# Substitutions in a nanobody against the USP19 CS domain

The starting design is a nanobody that sits across the strands and loops of its target, the CS domain of human ubiquitin carboxyl-terminal hydrolase 19 (USP19).

Starting design: QVQLQESGGGLVQPGGSLRLSCAASGFTVSDYNMSWVRQAPGEGREWVSSIYADGGYLYYADSVKGRFTIARDNVKNTLYLLMDSLKSDDTAVYYCARRPQYSNNLDDIYWGQGTQVTVSS

Target: LAFVKNDSYEKGPDSVVVHVYVKEICRDTSRVLFREQDFTLIFQTRDGNFLRLHPGCGPHTTFRWQVKLRNLIEPEQCTFCFTASRIDICLRKRQSQRWGGLE

The predicted pose of the binder on its target:
């Protein structure tokens, strides 16, 4: 089980969308690092529901979530967006093929 | 001013080896995501290999895995591509690239001028 609630789906032949359900992300200290076949989400959050699941952690704790991907991506064409309710990650596939899963 | 200068290309026989160098100035190589990208005549660009600032992760295209090695030398501020077991399909101009540090970053990719590698039978 991943320590963050998440889901993903393929959006057309070229993209995978990943949603990470953590609220109140600190935009100044949070980011996604994309590489050729993985990404790492680095974040801080004030989401009380999330923090209650991680005893000893608080708003200044830095969390890291690395996902090894099933196939290659184009890192410079991947994007992320922090919203009030979740983190949206869009992965651009290097080859236009169905993955059938994120990992 | 950011500059990248490749060298070390040339003509080699199949099965041969070359070491490409990319001398960087205006920035520290280990602070950035760095890549080798190649372009054969009449074809689009093909990513070859990357080394990442975060964690030093190394990635290779399937076509070069096991034959090519990416490395960097922080003292010389230089990126390398060690190429072994060269094949005619490796013939291309090889470019060194400095890539953006972060996703959603507006920074440009900085390219060198390229160095020609020709593998002929």
């Amino acid at each position: 089980l991943a320590f963050v609630k998440n889901d993903s789906y393929e959006k057309g032949p070229d993209s995978v969308v990943v949603h990470v359900y953590v609220k109140e992300i600190c935009r100044d200290t949070s980011r996604v690092l994309f590489r050729e076949q993985d990404f790492t989400l680095i974040f801080q959050t004030r989401d009380g529901n999330f923090l209650r699941l991680h005893p000893g952690c608080g708003p200044h704790t830095t969390f890291r979530w690395q996902v090894k991907l099933r196939n290659l991506i184009e890192p410079e064409q991947c994007t992320f967006c922090f919203t009030a309710s979740r983190i949206d990650i869009c992965l651009r596939k290097r080859q236009s093929q169905r993955w059938g899963g994120l990992e | 001013q950011v500059q990248l200068q490749e060298s070390g290309g040339g003509l080699v026989q199949p099965g041969g080896s070359l070491r490409l160098s990319c001398a960087a100035s205006g920035f520290t190589v280990s602070d950035y995501n760095m890549s080798w990208v190649r372009q054969a005549p009449g074809e689009g660009r093909e990513w070859v290999s990357s080394i990442y600032a975060d964690g030093g992760y190394l990635y290779y295209a399937d076509s070069v895995k096991g034959r090519f090695t990416i490395a960097r030398d922080n003292v010389k501020n230089t990126l390398y591509l060690l190429m072994d077991s060269l094949k005619s399909d490796d013939t291309a101009v090889y470019y060194c690239a400095r890539r953006p540090q972060y996703s959603n970053n507006l920074d440009d990719i900085y390219w060198g001028q390229g160095t020609q590698v020709t593998v002929s039978s």

Numbering is sequential rather than by an antibody scheme, and residues belong to the binder unless marked as the target's. In the CDR2 loop, S50, Y52, D54, Y57 and Y59 gather around target R35 and E36, helped by framework residue W47. In CDR3, R99 pairs with target E36 and E76, while P100, Y102 and S103 rest against target E76, L33 and F34, respectively.

All structures and binding outcomes here are computational predictions, not measured or tested experimentally. Each trial alters the parent sequence, meaning the best design so far.

## Trial 1

Y52 hydrogen-bonds to target E36, R99 forms salt bridges with target E36 and E76, and L58 has no steady contact. What does Y52F/L58I/R99K do?

The modelled interaction gets far weaker, leaving no reliable pose. Phenylalanine lacks tyrosine's hydroxyl and lysine lacks arginine's forked tip, so either might loosen the hold on target E36.

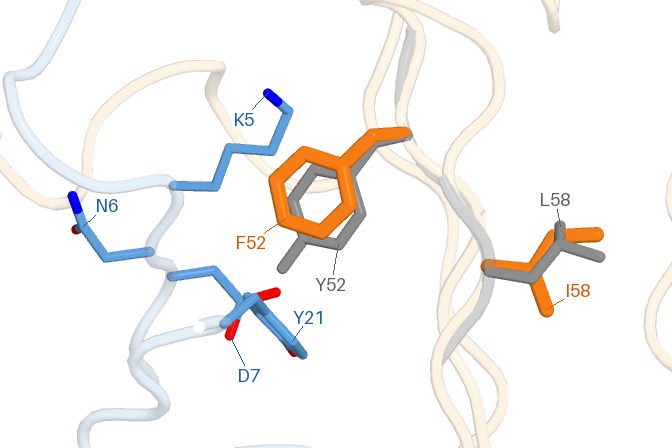
Y52F/L58I is shown with old side chains in gray, new ones in orange, and target K5, N6, D7 and Y21 in blue. Dashes in these pictures mark polar contacts in a single prediction; some don't hold up in repeat predictions, and the text doesn't count them.

## Trial 2

P100 rests against target E76, while V29 in CDR1 has no lasting contact. How does V29L/P100S fare?

It weakens the modelled interaction. S100 gains hydrogen bonds to target E76, but Y59 loses its packing against target D38. The new bonds may not repay the loss of proline's rigidity in this loop, although V29L could also play a part.

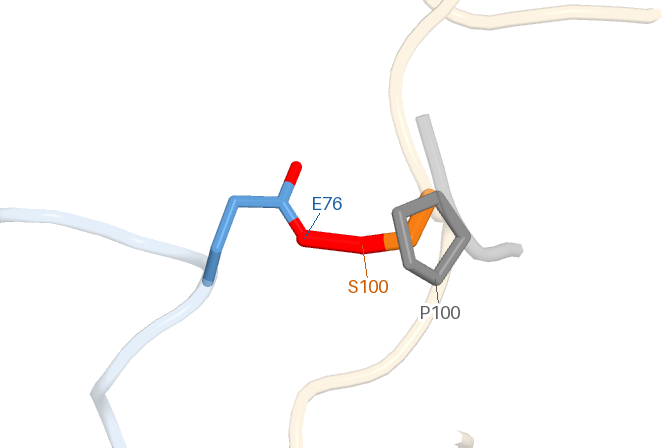
P100S appears with target E76.

## Trial 3

Y52 lies against target R35 and E36, and N105 has no regular partner. What follows from Y52K/N105D?

A much weaker modelled interaction follows, with the binder's placement uncertain. Lysine might suit target E36, but it gives up the aromatic ring and could repel target R35.

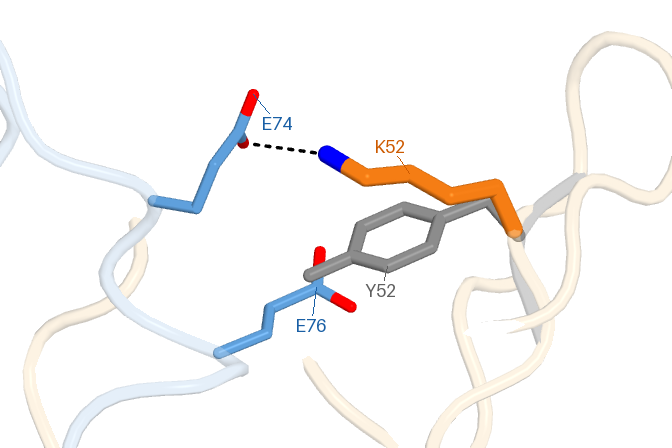
Y52K is drawn with target E74 and E76.

## Trial 4

S103 sits against target F34, and N104 grazes target F80. What is the effect of S103L/N104Y?

The modelled interaction weakens sharply, and its new contacts cannot be trusted. Two larger side chains may crowd this stretch of CDR3.

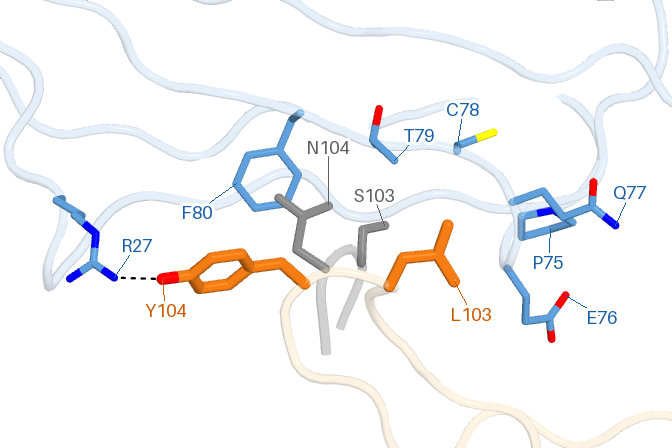
S103L/N104Y is shown with target R27 and P75 through F80.

## Trial 5

S103 touches target F34, whereas I109 makes no consistent contact. How does S103L/I109H compare with the parent sequence?

Its modelled interaction is far weaker, without a dependable pose. The recurrence of S103L casts suspicion on leucine's bulk, though neither trial isolates it.

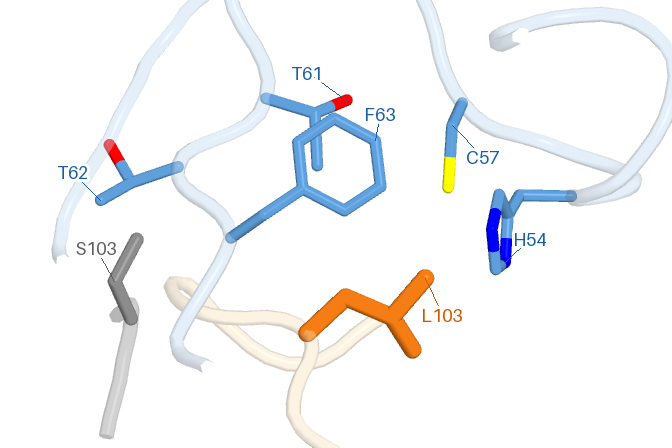
S103L appears with target H54, C57, T61, T62 and F63.

## Trial 6

Of L58, P100 and N105, only P100 steadily meets the target, at its E76. What happens with L58P/P100S/N105D?

The binder has a much weaker modelled interaction and no clear placement. Adding a proline to CDR2 while removing one from CDR3 could disturb both loops.

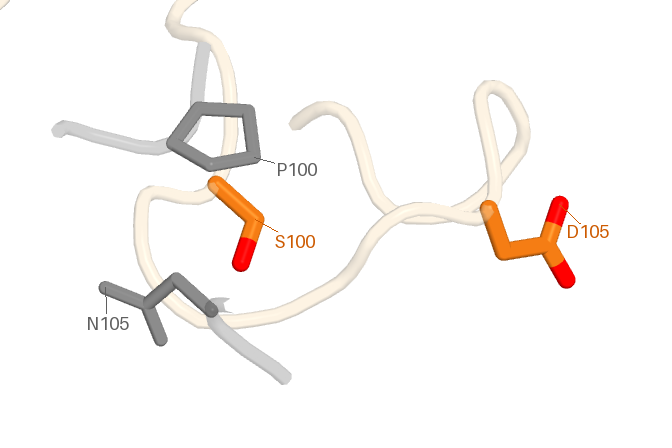
This close-up shows P100S/N105D.

## Trial 7

Y102 and S103 lie against target L33 and F34, both hydrophobic. What does Y102W/S103V bring?

It greatly weakens the modelled interaction, and no credible pose emerges. Hydrophobic partners still need matching shapes, and a larger ring or a branched side chain may fit poorly here.

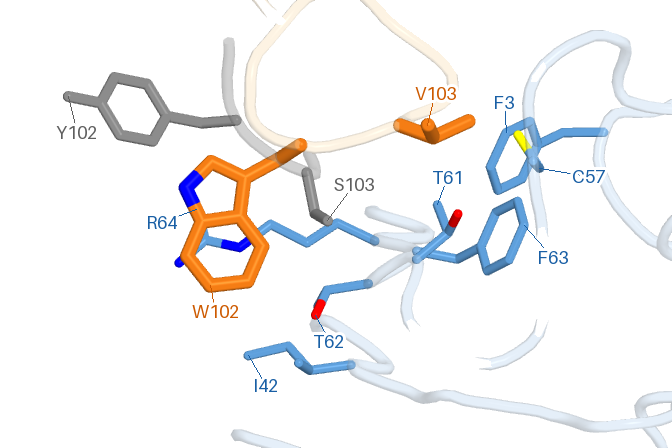
Y102W/S103V is drawn with target residues including F3, I42, F63 and R64.

## Trial 8

S50 hydrogen-bonds to target E36, and S103 meets target F34. How does S50K/S103V perform?

The modelled interaction becomes far weaker and its geometry unclear. Lysine complements the glutamate's charge but may be too long for the space serine occupies. Valine could also contribute.

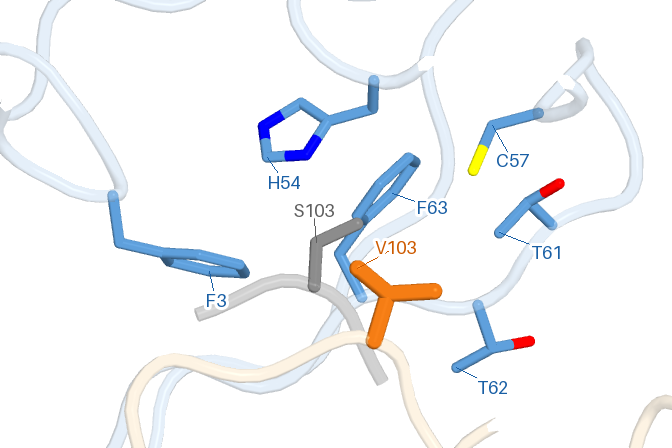
S103V is shown with target residues including F3, H54 and F63.

## Trial 9

P100 contacts target E76, while D107 lacks a steady partner. What comes of P100S/D107S?

The result is a much weaker modelled interaction, with no trustworthy contacts to explain it. The two serines might change the preferred shape of CDR3.

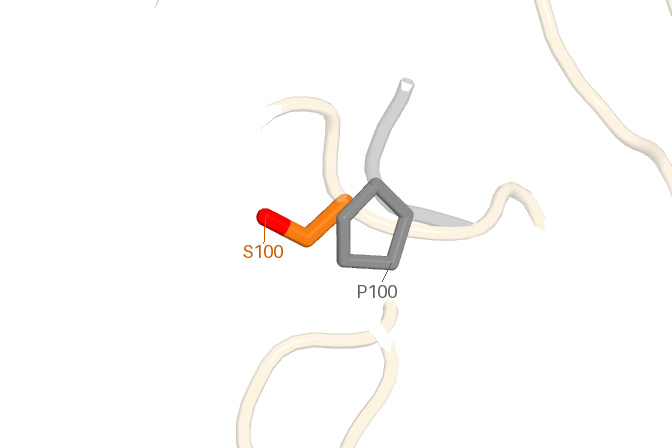
This view centres on P100S.

## Trial 10

Y52 and Y57 both touch target R35, and R99 links target E36 and E76. What does Y52K/Y57E/R99H do?

It leaves the modelled interaction far weaker and the pose unresolved. Two rings beside target R35 disappear, and histidine, shorter and usually neutral, probably cannot maintain arginine's salt bridges.

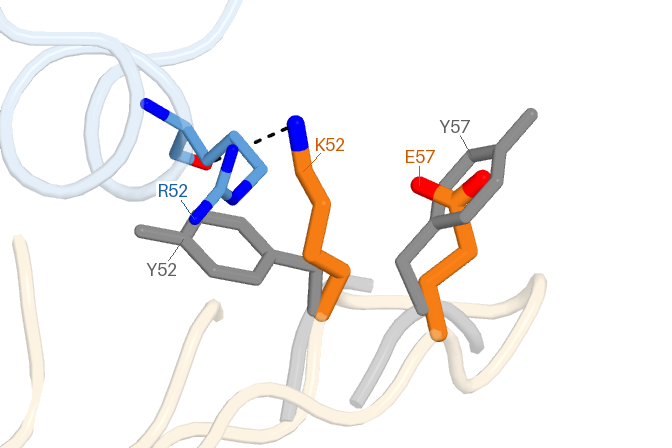
Y52K/Y57E appears with target R52.

## Trial 11

Y52 and Y57 rest against target R35, with Y52 also hydrogen-bonding to target E36. How does Y52W/Y57W fare?

The modelled interaction weakens greatly, and placement is unreliable. Aromatic character alone seems insufficient, perhaps because tryptophan is bulkier and has no hydroxyl.

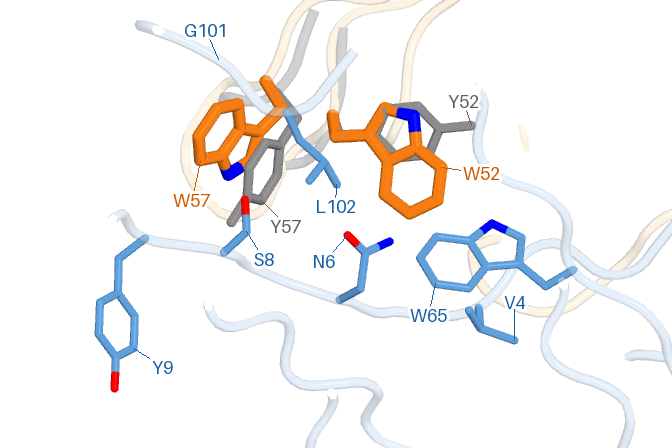
Y52W/Y57W is drawn with target residues including V4, Y9, W65 and L102.

## Trial 12

S50 hydrogen-bonds to target E36, while Y59 spans target R35, E36 and D38. What happens with S50H/Y59N?

The pair gives a far weaker modelled interaction with no convincing pose. Histidine may overfill a small space, while asparagine probably covers less of the target than tyrosine does.

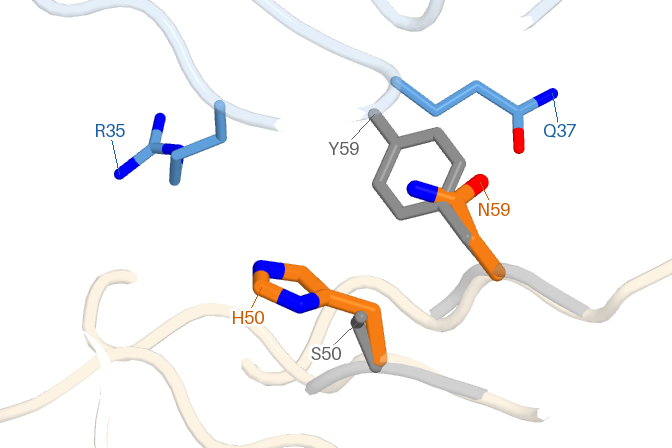
S50H/Y59N is shown with target R35 and Q37.

## Trial 13

G55, L58 and D107 all lack steady target contacts. What is the effect of G55D/L58I/D107R?

The modelled interaction gets stronger, and this design replaces the start as the parent sequence. D55 forms a salt bridge with target R35, while I58 and R107 find no regular partners. Y57 loses its packing against target R35, and Y59 loses both its hydrogen bond to that arginine and its packing against target D38. A second acid beside the positive target R35 plausibly outweighs these losses, but the three substitutions are not tested separately.

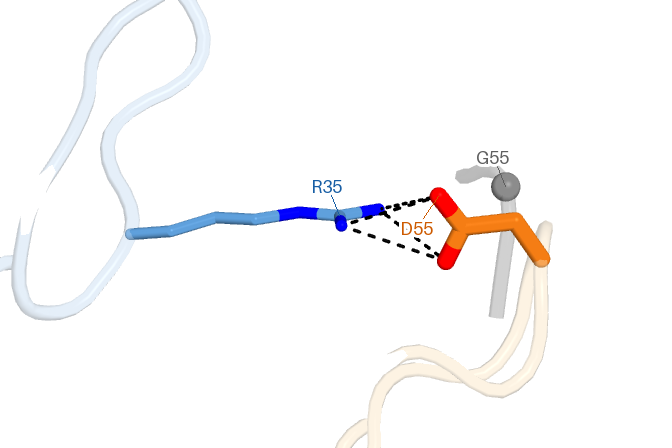
G55D appears with target R35.

## Trial 14

P100 rests against target E76, which L106 only brushes. What follows from P100S/L106P?

The pair strengthens the modelled interaction and joins the parent sequence. P106 takes over the packing against target E76, leaving S100 without a steady contact. N104 now meets target P75 and Y59 meets target Q37, while Y102 leaves target L33.

P100S has previously appeared only in designs predicted to be weaker. Here the new proline may supply the stiffness that the old one provided, although the parent sequence also differs.

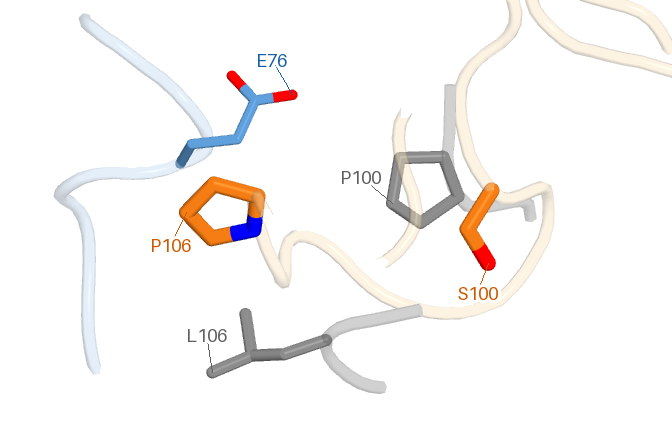
P100S/L106P is drawn with target E76.

## Trial 15

D54 forms a salt bridge with target R35, and Q101 has no consistent contact. How does D54E/Q101I perform?

A stronger modelled interaction carries both substitutions into the parent sequence. E54 pairs with target R35 and R64, I101 skims target L33, and W47 loses contact with target L72. Glutamate's extra methylene probably lets the same charge reach a second arginine, though isoleucine may share the credit.

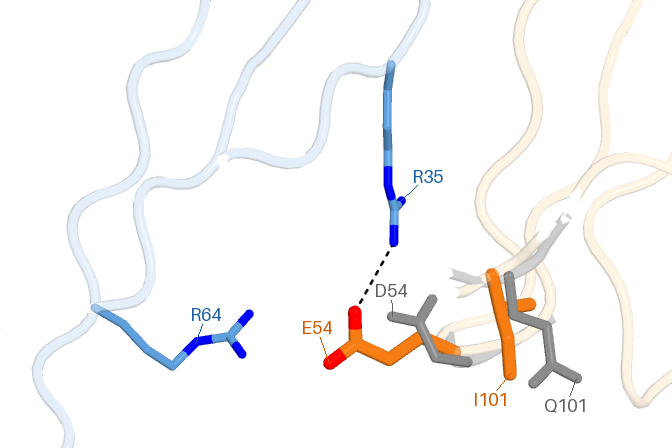
D54E/Q101I is shown with target R35 and R64.

## Trial 16

V29 has no steady partner, and N105 lightly touches target E76. What does V29L/N105D do?

The modelled interaction is essentially unchanged, so the parent sequence stays. L29 remains uninvolved, D105 still only grazes target E76, and W47 regains target L72. Both substituted positions seem peripheral here.

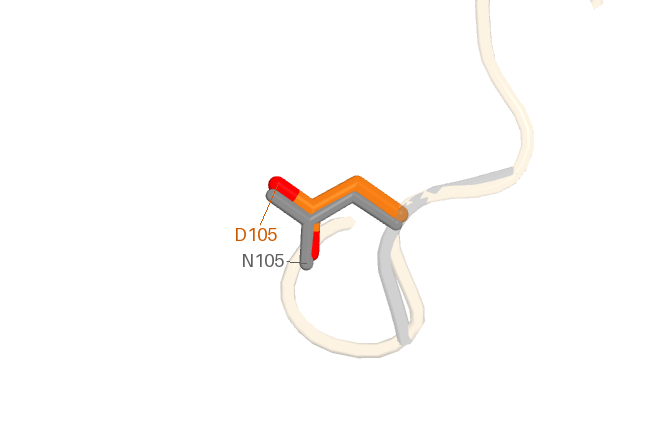
This close-up shows N105D.

## Trial 17

E54 pairs with target R35 and R64, while P106 rests against target E76 and N105 brushes it. What comes of E54D/N105D/P106R?

The modelled interaction gets far weaker, and the parent sequence is kept. D54 reaches only target R35, and neither D105 nor R106 holds a steady contact. Hydrogen bonds from W47 to target E36 and from N104 to the backbone of target F34 also vanish. Since N105D is tolerated in trial 16, the shorter acid and the missing proline are the likelier causes.

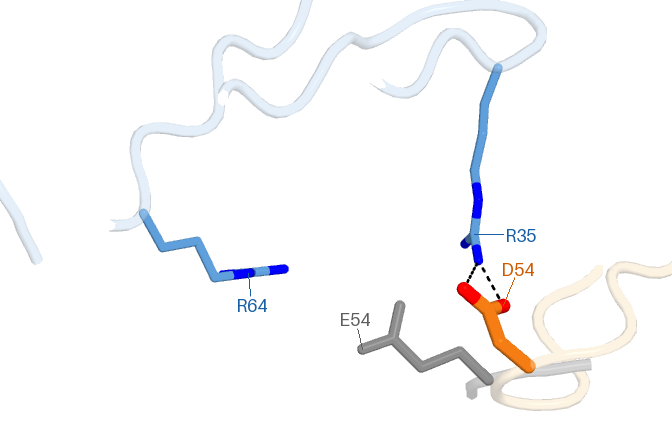
E54D appears with target R35 and R64.

## The final design and what the target favors

The best design comes from trial 15 and carries D54E/G55D/L58I/P100S/Q101I/L106P/D107R. Its modelled interaction is far stronger than that of the start, with a confidently predicted interface.

Final design: QVQLQESGGGLVQPGGSLRLSCAASGFTVSDYNMSWVRQAPGEGREWVSSIYAEDGYIYYADSVKGRFTIARDNVKNTLYLLMDSLKSDDTAVYYCARRSIYSNNPRDIYWGQGTQVTVSS

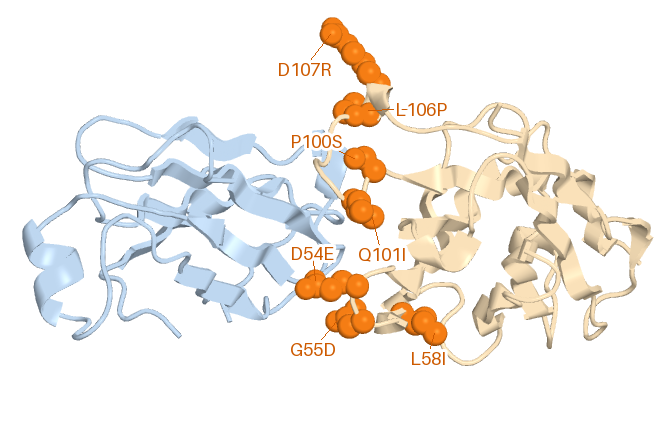
The final complex shows the target in pale blue, the binder in pale orange, and side chains that differ from the start as orange spheres.

The predictions favor surrounding target E36 with hydrogen-bond donors: W47, a small S50 and an aromatic Y52. R99 supplies positive charge to target E36 and E76, while Y59 covers target R35 through Q37 and hydrogen-bonds to target D38. Acids at positions 54 and 55 complement target R35, with the longer E54 also reaching target R64. In CDR3, the favored arrangement places P106 and I109 against target E76, and a polar N104 against the backbone of target F34.

The predictions disfavor designs that replace Y52, Y59 or R99, enlarge S50 or S103, or leave CDR3 without a proline at either 100 or 106. Because every trial combines substitutions, these patterns are more secure than the contribution of any single residue.